# Designing a minibinder against ribosomal protein uL29

The target is large ribosomal subunit protein uL29 from Sulfurisphaera tokodaii.

Target sequence: MKSKEILGYDIKEISNQTVEQLIEKKKELQGKLNDLQQELLKRKVEARMGTLKNTASIRNLRKDIARILTLLSIINKEIENKKKESKK

Starting binder sequence: GLLDVIEKAVKKVFKAGSSDDVKAAAWNILVNIEDILEEEGEEEELELFEDEEMVDKIYKIIFNAIKKGLKNGMSPKEIAKAIMKEIRKLQ

In silico complex, binder last:
């Protein structure tokens, strides 16, 4: 996946940010994750009731959730790395 | 077969270096399994992903297998075998 294509976040910019900036991005992405998980639950209910028009939308939501989780994992590792650098 | 696909999906996440975040790893493995099955034309196994309750159960199986596998130092192949064993129980 191209660095600019992960839900509008540039992975290369993550390494250039301060711990404080990374914590703010983490909170933003956690909010998006919660929103997508709620939408996924809604779409699952619609599918069970037979009212879901776009059956591929659940698969697309799972892909987006996976991408956000990957971004959060990268951000958490970078926060840890920057904290280790500051401890010296 | 499905075991081979699961092994490929697990290896992909371990090579990417994101395996230590259990939730992220499990979600990516779940997505990878469906993508690889579709790419390889494994239509019979893709039927598992048509039932969202089955998908939820598969996710929980993957999550638990990754959590235990990382704690016990299991290889991607060993983790894939554990996942397949639990999936077979779902019938």
């Amino acid at each position: 996946m191209k660095s600019k294509e992960i839900l509008g976040y540039d992975i290369k910019e993550i390494s250039n940010q301060t711990v404080e900036q990374l914590i703010e991005k983490k909170k933003e992405l956690q909010g998006k994750l919660n929103d997508l998980q709620q939408e996924l639950l809604k779409r699952k209910v619609e599918a069970r009731m037979g009212t879901l028009k776009n059956t591929a939308s659940i698969r697309n939501l799972r892909k987006d959730i996976a991408r956000i989780l990957t971004l959060l994992s990268i951000i958490n590792k970078e926060i840890e790395n920057k904290k280790k650098e500051s401890k010296k | 077969g499905l075991l081979d696909v699961i092994e490929k999906a697990v290896k992909k996440v371990f090579k990417a270096g994101s395996s230590d975040d259990v939730k992220a790893a499990a979600w990516n493995i779940l997505v990878n399994i469906e993508d690889i099955l579709e790419e390889e034309g494994e239509e019979e196994e893709l039927e598992l992903f048509e039932d969202e309750e089955m998908v939820d159960k598969i996710y929980k199986i993957i999550f638990n297998a990754i959590k235990k596998g990382l704690k016990n130092g299991m290889s991607p192949k060993e983790i894939a075998k554990a996942i397949m064993k639990e999936i077979r129980k779902l019938q």

All structures and outcomes here are computed rather than measured, with binding predicted from a model's score for the interface.

## The first helix and the loop after it

What happens with V5->A + F14->L, at two positions in the binder's first helix that have no lasting contact with the target? The variant is inferior by the score, so the starting design remains the template on which substitutions are made. Neither new residue engages the target, although binder N28 gains contacts with target A66 and binder E53 with target R48. These gains do not explain the decline; perhaps the smaller side chains support the binder's fold less well.

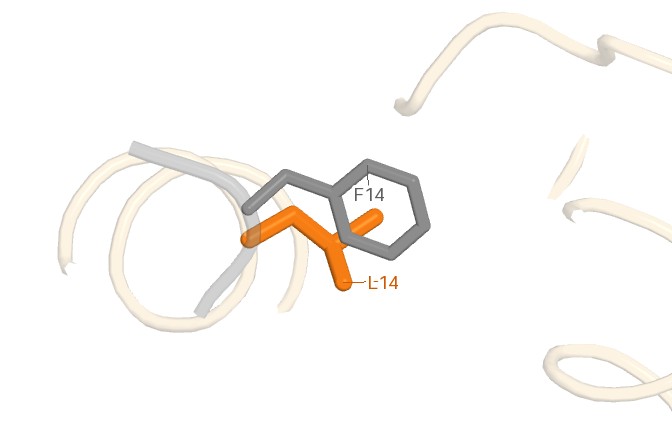
Binder F14->L, with the old side chain gray and the new one orange; target residues, blue in close-ups, are too distant to be drawn here. Only one of the repeated predictions is pictured each time, with dashes for its possible hydrogen bonds; a bond that most other predictions lack is treated as absent in the text.

Does S18->E, which puts a charge on a loop residue that does not engage the target, make a difference? The score is essentially unchanged, and the template stays. The glutamate finds no steady partner either, and probably faces solvent.

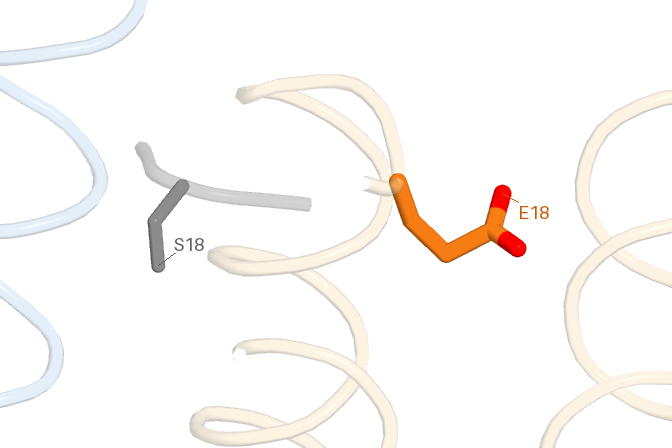
Binder S18->E, with the old binder laid onto the new pose and no target residue near enough to draw.

What about S18->V + D20->S, which also changes a second-helix residue with no regular target contact? This pair is superior by the score and becomes the template. Binder V18 stays out of the interface, while S20 rests against target S73 and hydrogen-bonds to target N76. A small hydroxyl side chain plausibly suits this polar patch, but the gain cannot be assigned to either substitution alone.

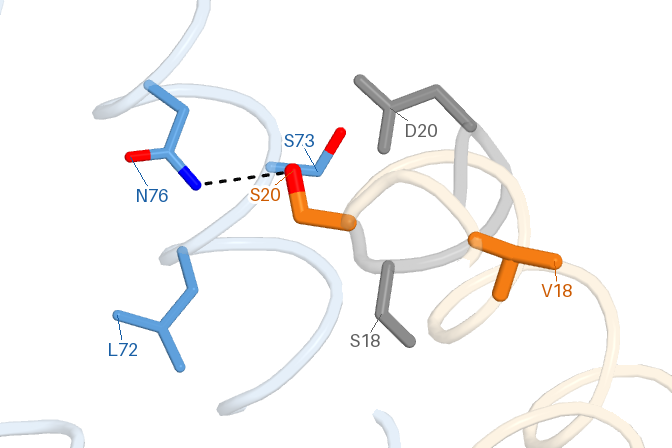
Binder S18->V + D20->S beside target L72, S73 and N76, with the old binder laid onto the new pose.

## Along the second helix

Binder S20 now meets target S73 and N76, while binder E34 lies against target R59 and R62 and forms a salt bridge with the latter. How does S20->T + E34->Q fare? It comes out level with the template and is not kept. T20 adds contact with target L72, and Q34 hydrogen-bonds to target R62 and the backbone of R59. Binder D35 loses its bridge to target R59, while binder D4 gains bridges to target R48 and R62, so gains and losses may cancel.

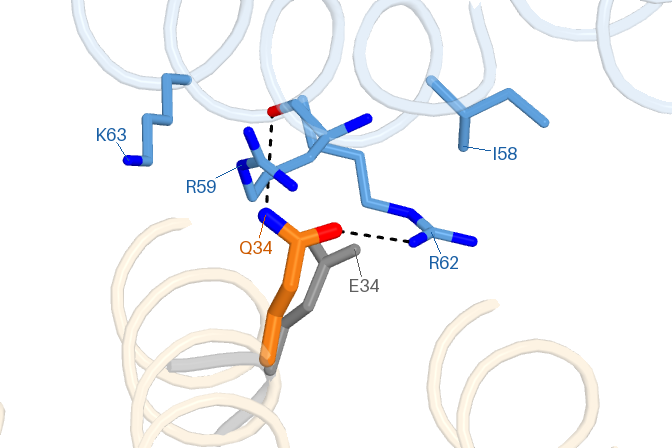
Binder E34->Q with target I58, R59, R62 and K63.

Binder A24 sits against target L69, and binder L30 against target R62. What comes of enlarging both with A24->V + L30->Y? By the score, the result is far inferior, and the model cannot place the binder with confidence. A branched valine or a bulky tyrosine may crowd the closely fitted helices, though either could be responsible.

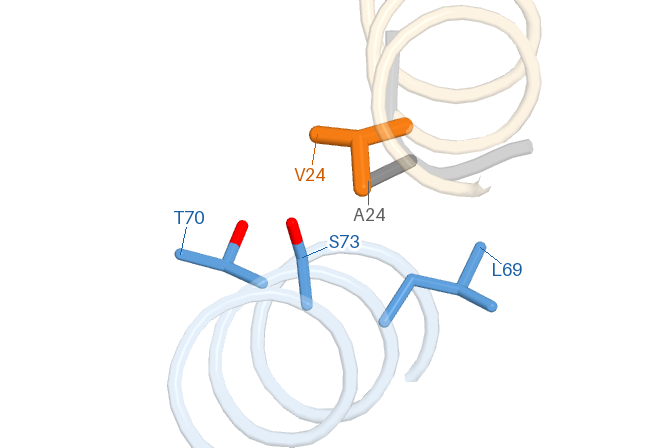
Binder A24->V with target L69, T70 and S73.

And D21->Y, which replaces an aspartate that hydrogen-bonds to target S73? The variant is slightly superior and takes over as the template. The tyrosine only grazes S73, so the contacts do not account for this small gain.

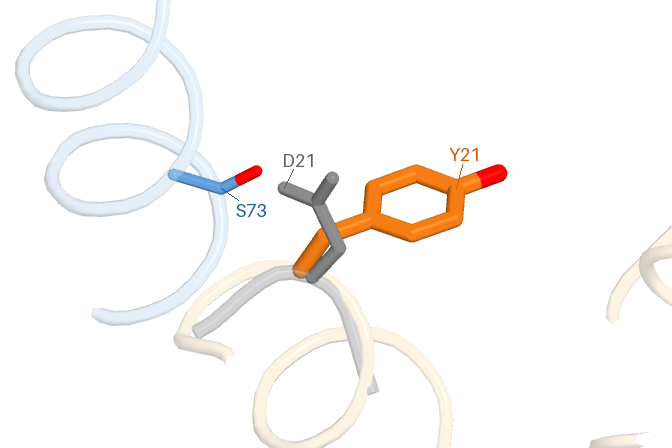
Binder D21->Y next to target S73.

## The basic patch and its hydrophobic neighbors

Binder E7 forms salt bridges with target K44 and R62, whereas N64, in the binder's third helix, has no steady target partner. Where does E7->L + N64->D leave the design? It is far inferior by the score, with no reliable placement on the target. Leucine cannot pair with those positive charges, which is a likely cause, although an effect of D64 on the binder's fold cannot be excluded.

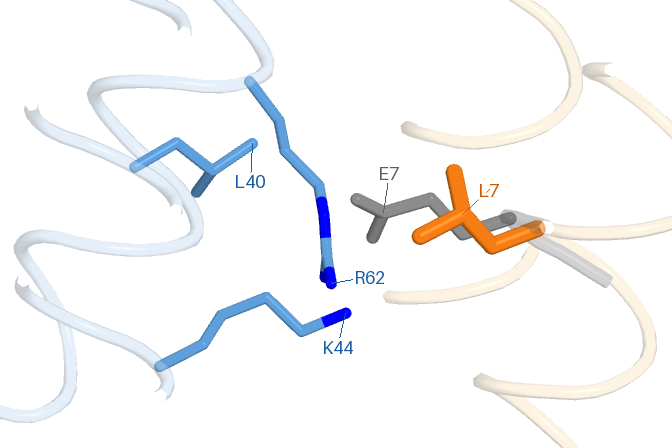
Binder E7->L with target L40, K44 and R62.

What if that doubly bridged glutamate becomes a polar amide, in E7->N + D35->Y, which also replaces the aspartate paired with target R59? This too is far inferior, and no dependable complex emerges. Both substitutions remove negative charge facing a basic surface, suggesting that polarity alone is not enough, but their effects cannot be separated.

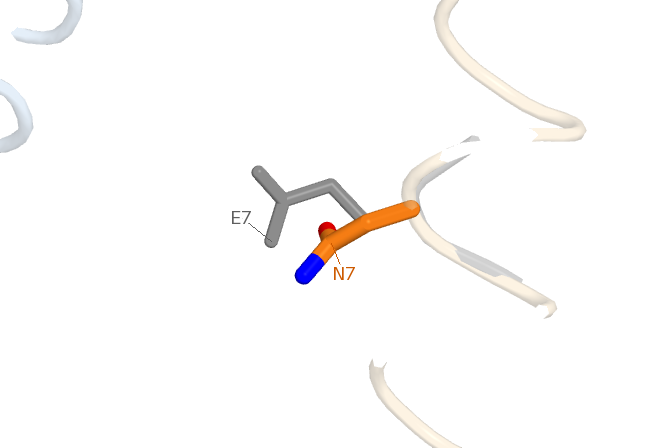
Binder E7->N, with the old binder laid onto the new pose and no target residue within drawing distance.

Binder W27 spreads across target L40, R62, I65, A66 and L69 and hydrogen-bonds to the backbone of R62. Binder E38 touches target R59 and pairs with its charge. What does W27->Y + E38->Y do? The score hardly moves, and the template is retained. Y27 loses target L40 and the hydrogen bond but keeps the rest, Y38 still leans on target R59, and binder L3 leaves target R62. A smaller aromatic ring seems able to cover much of this patch.

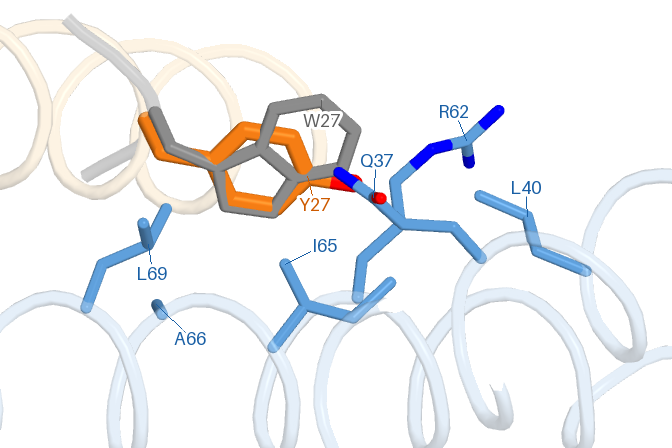
Binder W27->Y among target Q37, L40, R62, I65, A66 and L69.

In the current template, binder F14 touches target L69, and binder E7 still bridges target K44 and R62. How much do the modest chemical changes of E7->D + F14->Y matter? The variant proves far inferior by the score. D7 keeps only the bridge to K44, and Y14 merely brushes target L33, Q37 and L69. Binder L3 and W27 lose their packing against target R62, binder D4 loses target K44, and binder K11 comes close to that like-charged lysine. Binder Y21 does gain contacts with target S73 and K77. Aspartate's shorter reach, the added hydroxyl, or both may shift the fit.

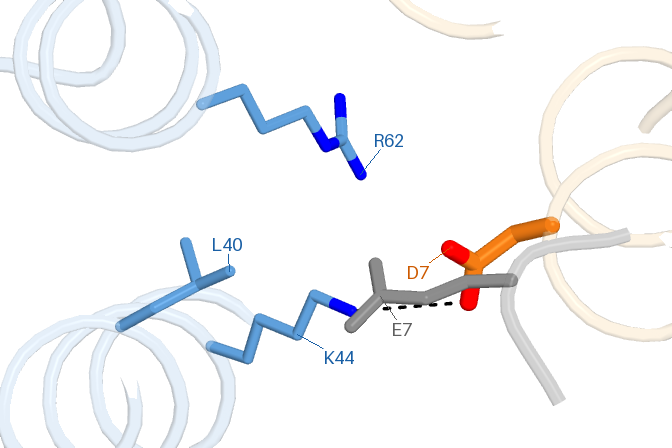
Binder E7->D with target L40, K44 and R62.

## The polar edge and the central contacts

Binder S20 hydrogen-bonds to target N76, and binder M74 lies in a loop without steady target contact. What follows from S20->D + M74->I? The two designs are about equal by the score, so the template stands. D20 keeps the hydrogen bond and touches target S73, while I74 remains uninvolved. Binder D35 gains a bridge to target K63, and binder L3 loses target R62. Serine therefore seems dispensable in this setting, a reason for caution in crediting it with the earlier gain.

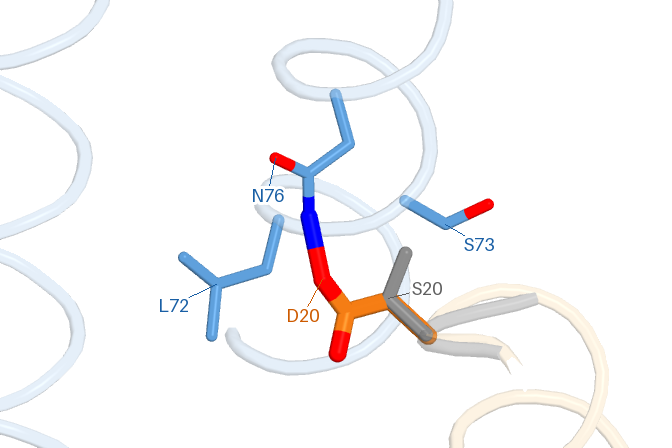
Binder S20->D beside target L72, S73 and N76.

Next, what is the effect of A24->H + N28->K, where the alanine touches target L69 and the asparagine hydrogen-bonds to target T70? The score marks it as far inferior, and the model finds no convincing bound arrangement. Both variants that enlarge binder A24 have now fared badly, which suggests limited room there, though each carries a second substitution that could be to blame.

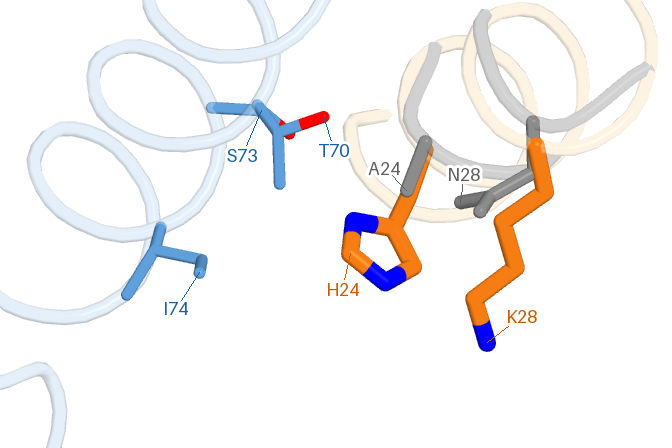
Binder A24->H + N28->K near target T70, S73 and I74, with the old binder laid onto the new pose.

Binder F14 and W27 both touch target L69, with the tryptophan also covering the patch around target I65. How does F14->Y + W27->Y compare with the template? It is inferior by a wide margin. Both tyrosines still reach L69, but Y27 lacks target L40 and the backbone hydrogen bond. Binder L3 and L30 lose target R62, and target K44 again loses binder D4 and sits near binder K11. Since W27->Y is tolerated in another pairing, suspicion falls on F14->Y, shared by both variants with this charge clash, though it is never tested alone.

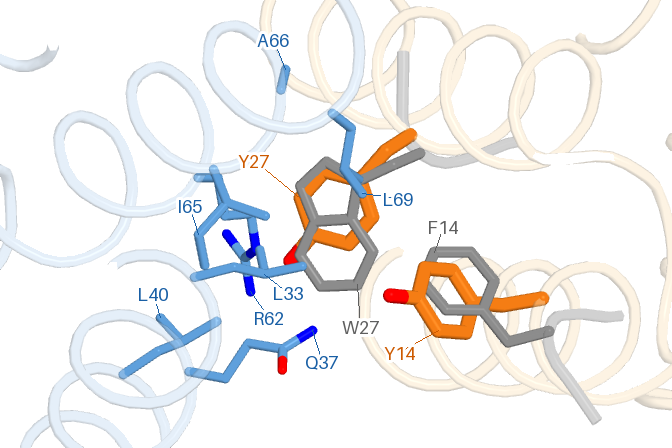
Binder F14->Y + W27->Y with target L33, Q37, L40, R62, I65, A66 and L69.

## Around target R62, L69 and K44

Binder L3 rests on target R62. What does an opposite charge there, L3->D, bring? The variant is on a par with the template and is not carried forward. D3 keeps the contact and adds a salt bridge to R62, as does binder D4. That arginine already pairs with binder E7 and E34, so further acids may have little to add.

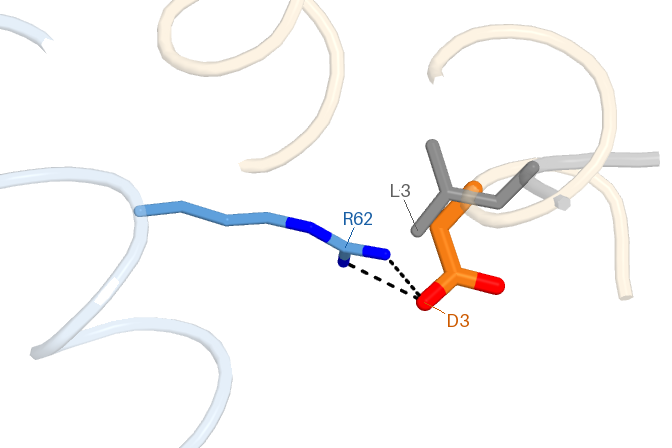
Binder L3->D next to target R62.

Binder Y21 only skims target S73, and binder K23 scarcely reaches target L69. What is the result of Y21->R + K23->I? By the score it is superior, and both substitutions enter the template. R21 remains marginal at S73, whereas I23 settles against L69 as binder F14 loses its contact there. Isoleucine is a natural partner for leucine and may explain the gain, but the arginine could also contribute.

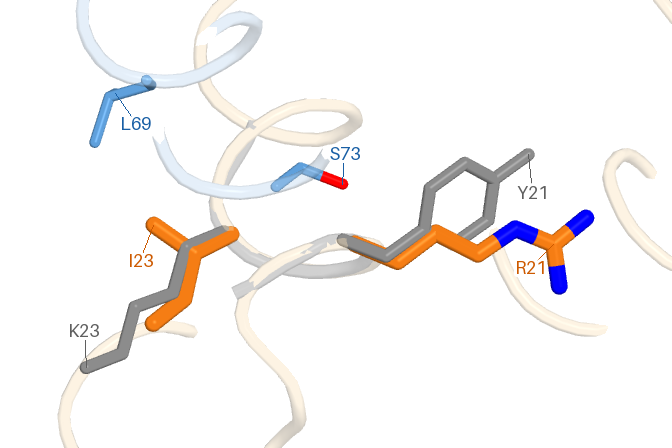
Binder Y21->R + K23->I with target L69 and S73.

What does E7->L do by itself, in a template where the glutamate still bridges target K44 and R62? The variant is far inferior by the score, and its position on the target becomes uncertain. With no accompanying substitution, the loss belongs to this position, most likely because those salt bridges help anchor the binder's first helix.

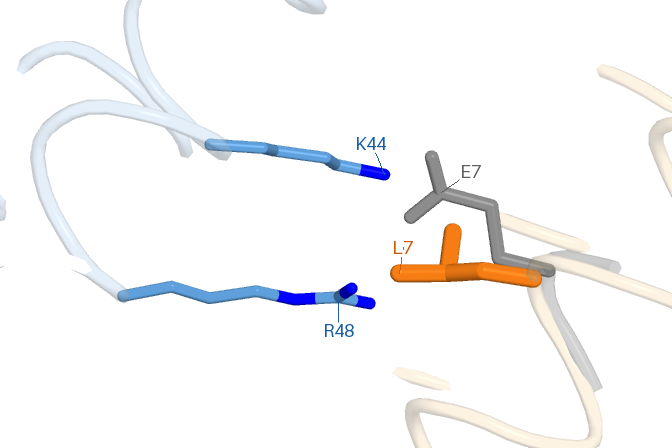
Binder E7->L near target K44 and R48, with the old binder laid onto the new pose.

## The whole interface

The best design carries S18->V + D20->S + D21->R + K23->I, with position 21 reached by way of tyrosine. It is far superior to the start by the score, and its interface is predicted with confidence.

Final binder sequence: GLLDVIEKAVKKVFKAGVSSRVIAAAWNILVNIEDILEEEGEEEELELFEDEEMVDKIYKIIFNAIKKGLKNGMSPKEIAKAIMKEIRKLQ

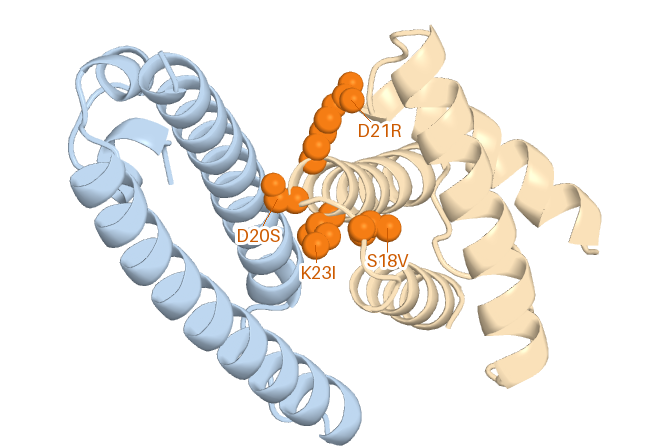
The final complex, with the target pale blue, the binder pale orange and the side chains that differ from the start as orange spheres.

The predictions favor a binder that meets the target's basic patch with acids. The clearest case is glutamate at binder position 7, reaching both target K44 and R62. Binder D4, E34 and D35 add bridges to target K44, R62 and R59 respectively, although glutamine at 34 is tolerated in one pairing and an extra acid at 3 brings no clear benefit.

Beside those charges, the predictions favor close hydrophobic packing: an aromatic ring at binder position 27 over target I65, A66 and L69, binder I23 and a small A24 against target L69, and binder L30 and V31 along target R62. Binder N28 supplies a hydrogen bond to target T70, and a small polar residue at binder position 20 supplies one to target N76, with serine, threonine and aspartate all appearing acceptable.

Above all, the predictions argue against giving up binder E7. Less certainly, because the evidence comes from paired substitutions, they discourage replacing binder F14, enlarging A24, or putting bulkier side chains at positions 28 and 30.